# Fitting an antibody to a Thalassospira UPF0102 protein

The surface this antibody covers on UPF0102 protein SAMN05428964_102431, from Thalassospira, spans a loop leading into a helix and a neighbouring patch of strands with another loop. It mixes charged side chains, hydrophobic ones and accessible backbone.

Target sequence: MKSGRTARNAGIYERRKAERTGRRAEWVCTLWLRLCGYRILATRFRCPVGEIDIIAQKGNLIAAVEVKNRRNIYDALNALRPKQQQRIARALSTFATRIGHHGDLRFDIIAISNGWRLKHLKNAWML

Starting antibody Fv: VH: QVQLVQSGAEVKKPGASVKVSCKASGYTFQDHDMHWVRQAPGQGLEWMGYIDPKNGKAKYNEKFKGKATMTSDTSASTAYMELSSLRSDDTAVYYCARDKLFGRGFDYWGQGTTVTVSS VL: DIVMTQSPSTLSASVGDRVTITCKASQSVYGALAWYQQKPGKAPKLLISDASTLQSGVPSRFSGSGSGTEFTLTISSLQPDDFATYFCQQLFLLPLTFGQGTKLEIK

In silico complex, binder last:
Amino acid sequence: MKSGRTARNAGIYERRKAERTGRRAEWVCTLWLRLCGYRILATRFRCPVGEIDIIAQKGNLIAAVEVKNRRNIYDALNALRPKQQQRIARALSTFATRIGHHGDLRFDIIAISNGWRLKHLKNAWML
Amino acid sequence: QVQLVQSGAEVKKPGASVKVSCKASGYTFQDHDMHWVRQAPGQGLEWMGYIDPKNGKAKYNEKFKGKATMTSDTSASTAYMELSSLRSDDTAVYYCARDKLFGRGFDYWGQGTTVTVSS
Amino acid sequence: DIVMTQSPSTLSASVGDRVTITCKASQSVYGALAWYQQKPGKAPKLLISDASTLQSGVPSRFSGSGSGTEFTLTISSLQPDDFATYFCQQLFLLPLTFGQGTKLEIK
């Protein structure tokens, strides 16, 4: 039975709750992508140079998809800083090399709110 | 049903401040960002910034940083914008507008508050 | 900043005419574009969301099209109530920006 939490335990609880919310949002986004004809190649891909929320494939295209729990595209784009964009690009290149992919690469954002409301912005950044 | 009602017209001297209110009704206030848009006499529309009433955070058009301060009171379902150090070129109609979300535009607007700055 | 340029700045037309207003973005805004109608002394009214989705209560003679950098607002058969100023707005990146407006006048 839960008795109570110290300040340290409250911080751990809040971090775990935020992580569960993020995993649910990512899972909904993978479902959406599958409905749109994408095959999910990886989730939460990590390598020394960066990490990617979702890697999805449609034909000869592999997309790195960043999931932002924001209710507007402009807010989602502002939350993704240029250094993070560069790290995602390096991570996608690493992934593509590992699987021998020589086709197109793309960088997308999905803004998602209230668990189900989303907007998929394809080709959200270059470079 | 959804309604945004702004405070009345203001006449101010240069150097003064003004605080415009925007009372929302007919929806859950914290579920939508509130934007502020100005329109100088005979001119087009200019976006000033917004406030997210769920967390109280505002984002400003760089042009209005230091000029405008956006706040909200969720218990009163009211957004506020304060303009400081008024100049004659701050004379305009100021609108609050509700974000439809996801880049879909502003679906409800207040009636506008005319702020006139004259010496 | 994304610059939104409308053309024409002023348009004279007669009741029954088909009119087209163009909005051009300085970079792609994808489909994050809205159209507004404003009459003198009144607040703007949202007509079109997502470049082409008609707002509830807006007459079907209004339509929007385009994506990326070029967008159009079309009124298929102009009515007396349609004489107003029209604005496009991009909602893709901060700062949000409006076109300079197109004043639609009776000929």
């Amino acid at each position: 039975m839960k008795s109570g939490r110290t300040a340290r335990n409250a911080g751990i609880y809040e971090r775990r709750k935020a992580e569960r919310t993020g995993r649910r949002a990512e899972w909904v986004c993978t479902l959406w992508l599958r409905l749109c004809g994408y095959r999910i190649l990886a989730t939460r891909f990590r390598c020394p140079v960066g990490e990617i929320d979702i890697i999805a494939q449609k034909g000869n295209l592999i997309a790195a998809v960043e999931v932002k729990n924001r209710r507007n595209i402009y807010d989602a784009l502002n939350a993704l800083r240029p250094k993070q964009q560069q790290r995602i690009a390096r991570a996608l290149s690493t992934f593509a090399t590992r699987i021998g992919h020589h086709g197109d690469l793309r960088f997308d954002i999905i803004a998602i709110s209230n668990g189900w409301r989303l907007k998929h912005l394809k080709n959200a950044w270059m470079l | 049903q959804v309604q945004l009602v702004q405070s009345g017209a203001e006449v101010k001297k240069p150097g003064a401040s003004v605080k415009v209110s925007c009372k929302a009704s007919g929806y859950t206030f914290q579920d939508h960002d509130m934007h502020w848009v100005r329109q100088a006499p005979g001119q087009g529309l200019e976006w000033m910034g917004y406030i997210d009433p769920k967390n109280g955070k505002a984002k400003y058009n760089e042009k209005f940083k230091g000029k405008a301060t956006m706040t909200s009171d969720t218990s009163a379902s009211t957004a506020y914008m304060e303009l400081s150090s008024l100049r004659s070129d701050d004379t305009a109609v100021y609108y609050c507008a509700r974000d439809k979300l996801f880049g879909r535009g502003f679906d409800y607007w207040g009636q506008g508050t005319t702020v006139t700055v004259s010496s | 900043d994304i610059v939104m340029t409308q053309s024409p700045s002023t348009l004279s037309a007669s009741v029954g005419d088909r009119v087209t207003i163009t909005c051009k973005a300085s970079q792609s805004v994808y489909g994050a574009l809205a159209w507004y109608q404003q009459k003198p002394g009144k607040a703007p009214k949202l007509l079109i969301s997502d470049a082409s989705t008609l707002q509830s209560g807006v007459p079907s003679r209004f339509s929007g099209s385009g994506s990326g950098t070029e967008f159009t607002l079309t009124i298929s058969s102009l009515q007396p109530d349609d004489f107003a100023t029209y604005f496009c707005q991009q909602l893709f990146l901060l700062p949000l920006t409006f076109g300079q407006g197109t004043k639609l006048e009776i000929k």

All structures and effects on binding here are computed, and none has been tested experimentally. H: and L: mark the antibody's heavy and light chains, each numbered sequentially, while target residues have no prefix. Each round edits the baseline, the best design so far.

## Round 1: L:L91V

L:Leu91, in CDR-L3, only grazes Tyr74, so what happens when it shortens to valine? The modelled interface deteriorates, and leucine stays. The variant cannot be placed reliably on the target, and so faint a contact does not explain the loss.

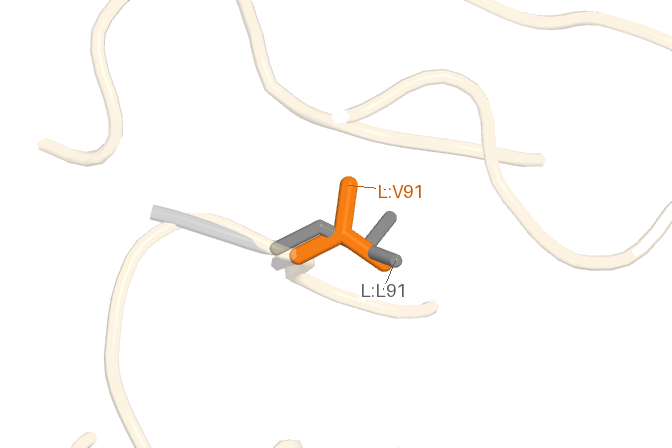
L:L91V with the old side chain in gray and the new in orange; target residues, blue in other close-ups, are too distant to be drawn. These views use one predicted model apiece and draw its polar contacts as dashes; the text follows the consensus of the predictions, so the two can differ.

## Round 2: L:D50I

Can isoleucine replace L:Asp50, which forms a salt bridge from CDR-L2 to Lys119? This edit makes the modelled interface deteriorate and is dropped. No dependable pose emerges, but a hydrocarbon side chain would presumably leave the lysine's charge without its partner.

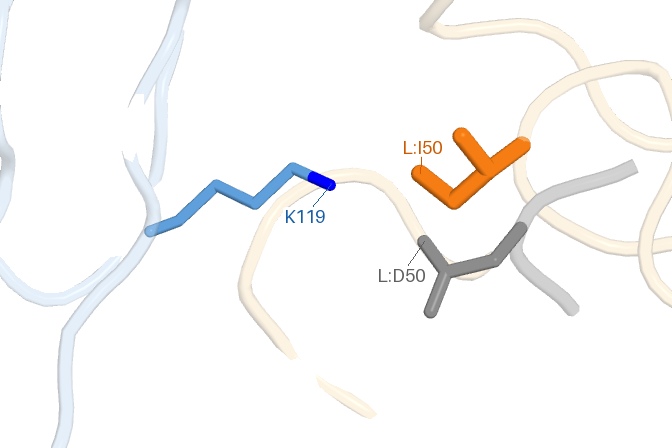
L:D50I beside target Lys119.

## Round 3: H:F102V/L:L93V

H:Phe102, in CDR-H3, rests against Arg71, Ala111, Arg117, Leu118 and Lys119, while its backbone hydrogen-bonds to Arg71, Asn72 and Lys119. L:Leu93, in CDR-L3, touches Leu77. What if both become valine?

The modelled interface deteriorates, leaving the baseline as it was. The new geometry is uncertain. Valine may be too short to preserve the packing, though neither edit can be blamed separately.

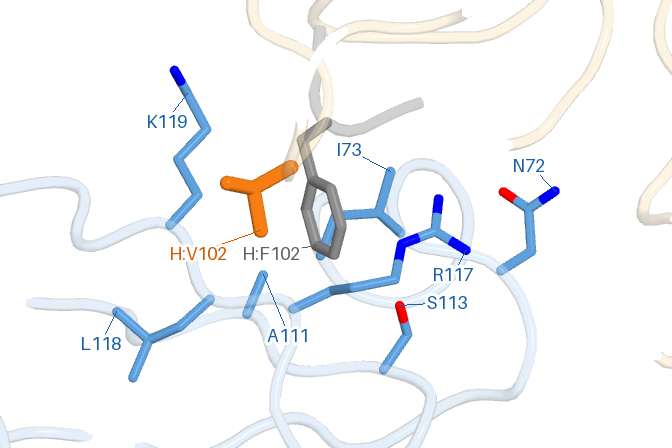
H:F102V with target Asn72, Ala111, Arg117, Leu118 and Lys119.

## Round 4: H:F102L

How does leucine fare in place of H:Phe102, between Arg71 and the target's strands? The modelled interface improves, and H:F102L enters the baseline.

Leucine keeps the same packing partners and the backbone bonds to Arg71 and Asn72, but loses the bond to Lys119. Elsewhere, H:Arg104 gains a hydrogen bond to the Leu118 backbone, and H:Asp31 loses its bond to Arg71. A branched aliphatic group may fit this space more comfortably than a flat ring.

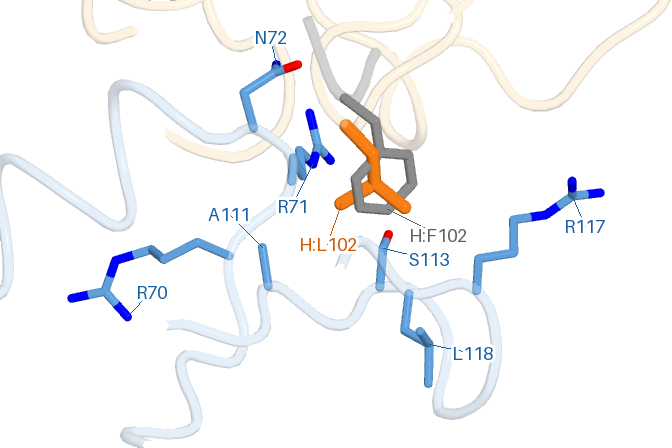
H:F102L among target Arg71, Asn72, Ala111, Arg117 and Leu118.

## Round 5: L:L94W

L:Leu94, in CDR-L3, lies against Tyr74. What does tryptophan do in its place? The modelled interface deteriorates sharply, so leucine remains. Aromatic rings can pack well together, but this one may be too bulky for the space, an inference with no reliable pose to check it against.

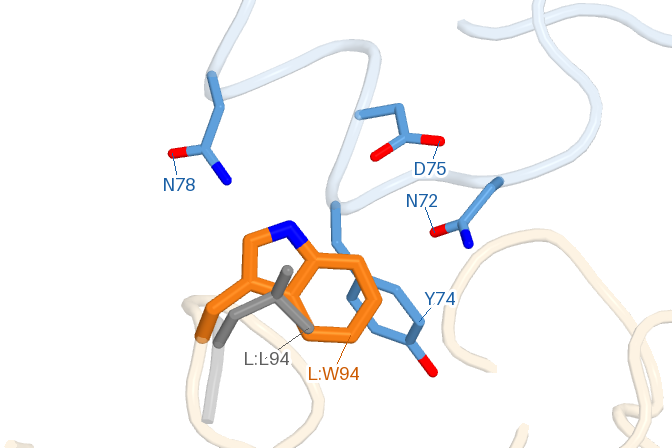
L:L94W near target Asn72, Tyr74, Asp75 and Asn78.

## Round 6: H:D31W/L:F92D

H:Asp31, in CDR-H1, now just brushes Arg71, while L:Phe92, in CDR-L3, covers Ile73, Leu77 and Leu121. What follows when they become tryptophan and aspartate, respectively?

There is a large deterioration in the modelled interface, and both edits are discarded. The variant's placement is unresolved. Burying a carboxylate against hydrophobic residues is probably costly, although the tryptophan could also contribute.

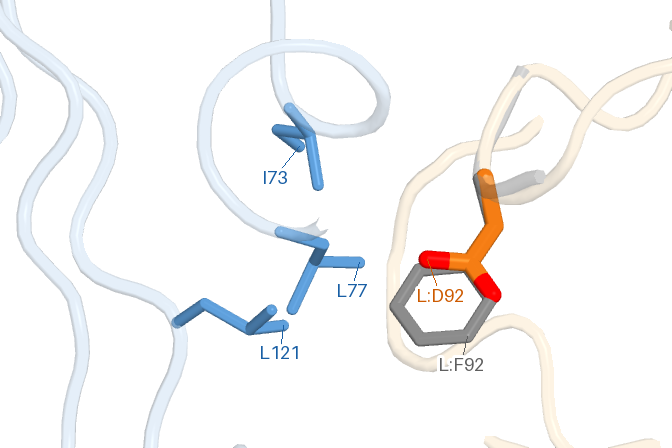
L:F92D, laid onto the earlier design's pose, with target Ile73, Leu77 and Leu121.

## Round 7: H:D52Q/H:G103L

H:Asp52, in CDR-H2, makes a salt bridge with Arg71, and the backbone of H:Gly103, in CDR-H3, bonds to Asn72. Can glutamine and leucine take their places?

Together they make the modelled interface deteriorate, and neither is kept. Without a trustworthy pose, the cause could lie in the altered pairing with Arg71 or in crowding where glycine had no side chain.

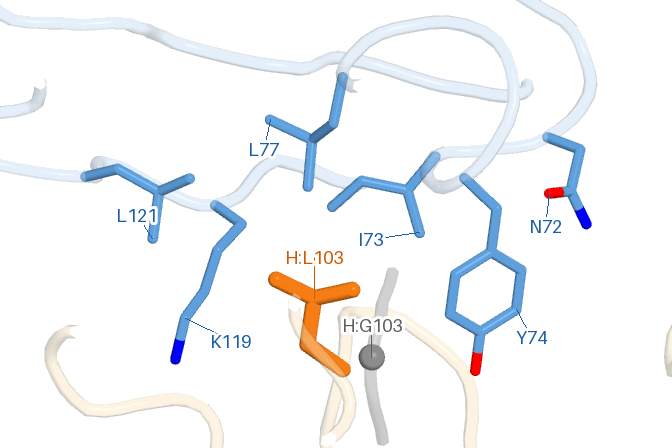
H:G103L with target Asn72, Ile73, Tyr74 and Lys119.

## Round 8: H:D33E/H:R104L

H:Asp33, in CDR-H1, forms a salt bridge with Arg71 while sitting near the like-charged Asp75. H:Arg104, in CDR-H3, bonds to the Leu118 backbone. What comes of changing them to glutamate and leucine?

The modelled interface deteriorates severely, and the baseline stands. The new contacts cannot be read with confidence. Leucine cannot donate arginine's side-chain hydrogen bonds, and the longer glutamate may misplace its charge, so either could be responsible.

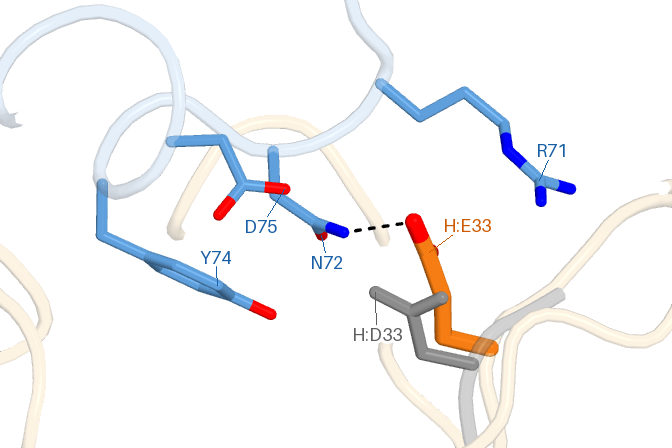
H:D33E with target Arg71, Asn72, Tyr74 and Asp75.

## Round 9: L:Y30N

L:Tyr30, in CDR-L1, leans on Leu121 and Asn123 and hydrogen-bonds to the Asn123 backbone. How does asparagine compare? With it the modelled interface improves, and L:Y30N is carried forward.

L:Asn30 gives up the ring's contacts and bonds to the Lys122 backbone, while H:Asp31 recovers its backbone bond to Arg71. A compact amide seems better matched to this loop's backbone than a large ring.

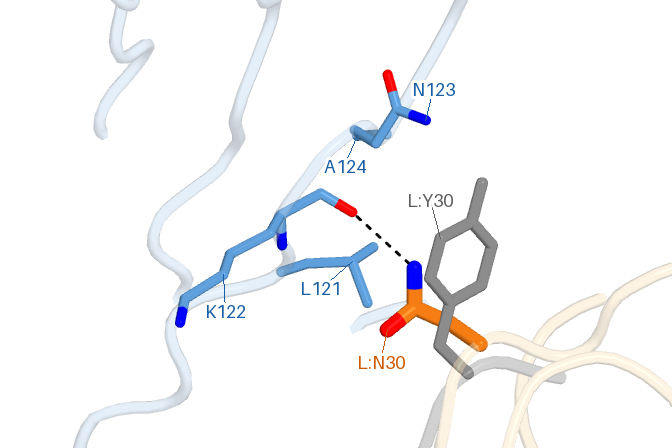
L:Y30N beside target Leu121, Lys122, Asn123 and Ala124.

## Round 10: H:L102Y

H:Leu102 nestles among Arg71, Ala111, Arg117, Leu118 and Lys119. What if tyrosine brings a ring and a hydroxyl here? The modelled interface deteriorates, so leucine is retained.

Tyrosine adds hydrogen bonds to Ser113 and the Arg117 backbone. However, it no longer packs against Leu118, and H:Arg104 loses its bond to that residue. The added bonds apparently fail to repay the poorer fit of a ring.

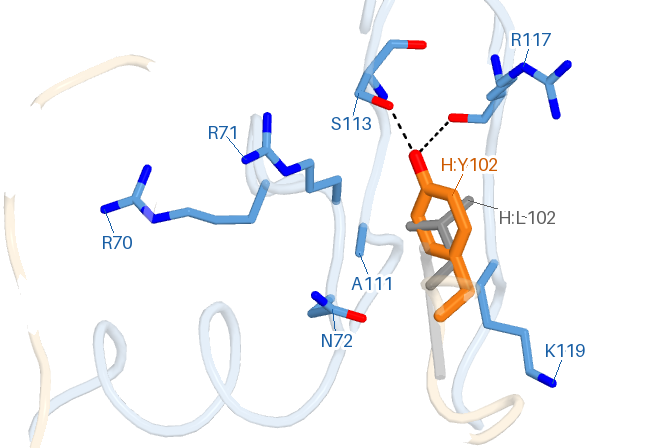
H:L102Y among target Arg71, Ala111, Ser113, Arg117 and Lys119.

## Round 11: L:A32V

L:Ala32, in CDR-L1, scarcely reaches Ile73. Does the larger valine make a difference? The modelled interface improves, and L:A32V joins the baseline.

Valine lightly touches both Ile73 and Leu121, while H:Asp99 and H:Leu102 lose hydrogen bonds to Asn72. Better filling beside the hydrophobic patch is plausible, but these contacts do not clearly explain the gain.

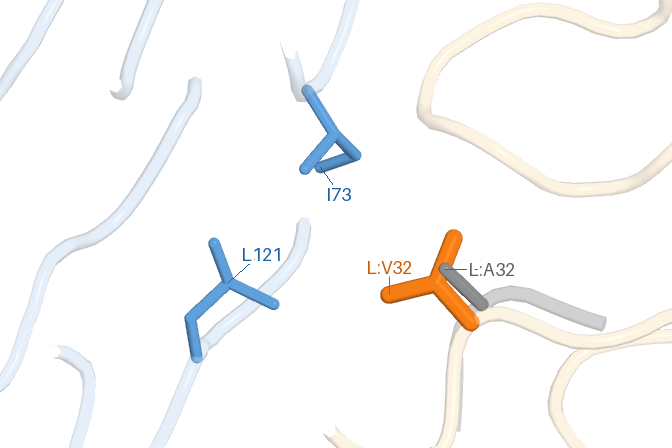
L:A32V with target Ile73 and Leu121.

## Round 12: H:D31S

H:Asp31 bonds to Arg71 through its backbone. What happens when serine removes its charge? The modelled interface is essentially unchanged, and the baseline keeps aspartate. Serine makes the same bond, which suggests that the charge matters little here.

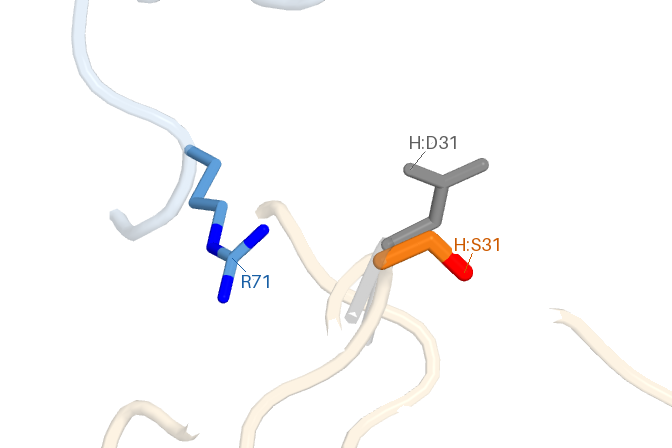
H:D31S beside target Arg71.

## Round 13: L:F92L

L:Phe92 now contacts Ile73 and Leu77. How does leucine perform there? The modelled interface holds about level, and phenylalanine stays.

Leucine touches Leu77 and Leu121, and L:Asn30 also settles against Leu121. One set of hydrophobic contacts appears to substitute for another, something the aspartate of round 6 would be poorly equipped to do.

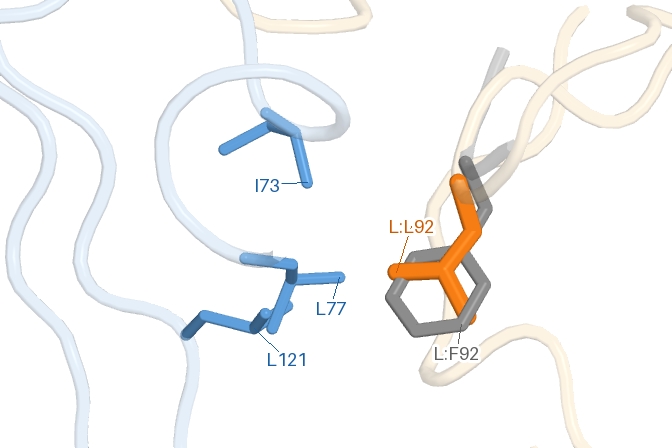
L:F92L with target Ile73, Leu77 and Leu121.

## Round 14: H:L102G

In this baseline, H:Leu102 packs against Arg71, Ala111, Arg117 and Leu118. What if glycine leaves only the backbone? The modelled interface deteriorates, and the edit is set aside.

The backbone bond to Arg71 survives, the bond to Asn72 returns, and H:Asp33 and H:His35 gain contacts with Tyr74. Yet leucine's packing disappears, and L:Phe92 loses Ile73. The missing packing probably outweighs the gains.

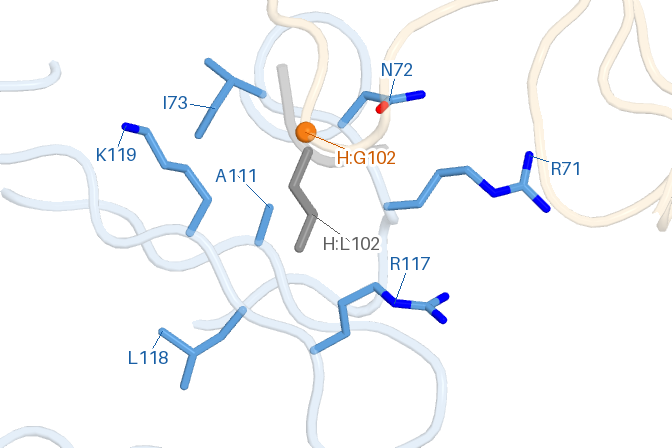
H:L102G among target Arg71, Asn72, Ala111, Arg117 and Leu118.

## Round 15: H:D99L/L:L94W

H:Asp99, in CDR-H3, is now in marginal contact with Asn72, and L:Leu94 still lies against Tyr74. How do leucine and tryptophan, respectively, behave together?

The modelled interface deteriorates greatly, and the pair is rejected. No pose is convincing. L:L94W alone caused a large loss in round 5 and may suffice to explain this one, leaving the effect of H:D99L unknown.

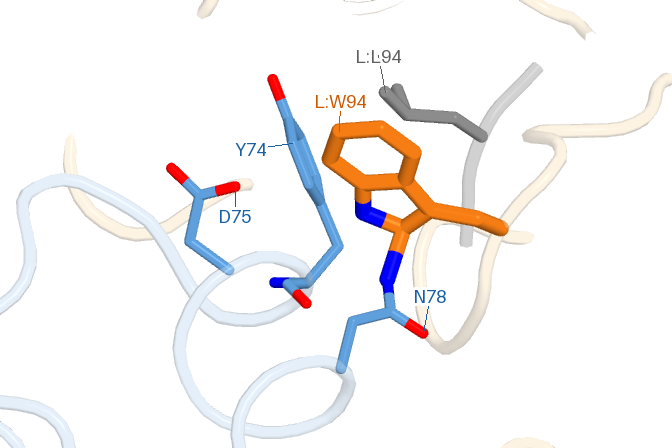
L:L94W near target Tyr74, Asp75 and Asn78.

## Round 16: H:Y50D/H:D52N

In CDR-H2, H:Tyr50 rests on Tyr74 and H:Asp52 forms its salt bridge with Arg71. What if they become aspartate and asparagine? The modelled interface improves, and both edits are kept.

H:Asp50 hydrogen-bonds to Tyr74, H:Asn52 hydrogen-bonds to Arg71, and H:Lys59 gains packing against Tyr74. Giving the target's tyrosine a polar partner while keeping Arg71 engaged may explain the result, but the credit belongs to the pair.

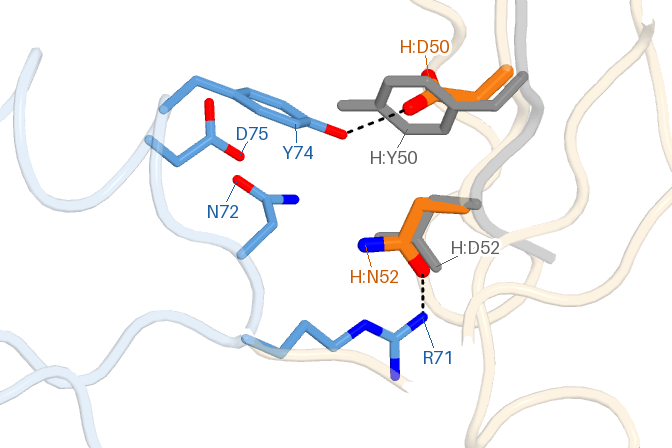
H:Y50D/H:D52N with target Arg71, Asn72, Tyr74 and Asp75.

## The resulting design

The best design carries H:Y50D/H:D52N/H:F102L/L:Y30N/L:A32V. Its interface is predicted with confidence and, as modelled, is greatly improved over the start.

Final sequence: VH: QVQLVQSGAEVKKPGASVKVSCKASGYTFQDHDMHWVRQAPGQGLEWMGDINPKNGKAKYNEKFKGKATMTSDTSASTAYMELSSLRSDDTAVYYCARDKLLGRGFDYWGQGTTVTVSS VL: DIVMTQSPSTLSASVGDRVTITCKASQSVNGVLAWYQQKPGKAPKLLISDASTLQSGVPSRFSGSGSGTEFTLTISSLQPDDFATYFCQQLFLLPLTFGQGTKLEIK

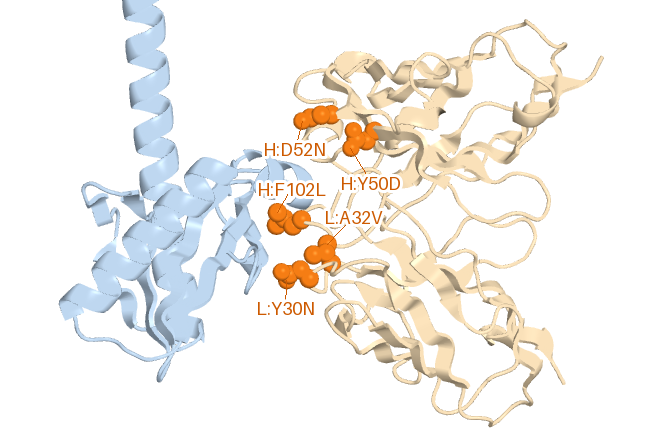
The final complex, with the target pale blue, the binder pale orange and side chains that differ from the start as orange spheres.

## What this target wants from a binder

Around Arg71, the predictions favor a polar network: a salt bridge from H:Asp33, a hydrogen bond from H:Asn52, and backbone bonds from H:Gln30, H:Asp31 and H:Leu102. Serine serves about as well as H:Asp31. Between Arg71 and the strands, they favor the medium aliphatic side chain of H:Leu102 over phenylalanine, tyrosine or glycine.

Along the helix, the preferred design surrounds Tyr74 with L:Leu94, L:Leu96, H:Lys59 and the hydrogen-bonding H:Asp50. Ile73 and Leu77 suit hydrophobic partners, supplied by L:Val32 and L:Phe92, with leucine a comparable alternative to the latter. Elsewhere, the small amide of L:Asn30 meets the backbone of Lys122 and Asn123, H:Arg104 meets that of Leu118, and salt bridges join L:Asp50 to Lys119 and H:Lys59 to Asp75.

The predictions disfavor tryptophan in place of L:Leu94, valine in place of L:Leu91 and isoleucine in place of L:Asp50. Less certainly, because the edits came in pairs, they also argue against putting an acid at L:Phe92, lengthening H:Asp33 or making H:Arg104 hydrophobic.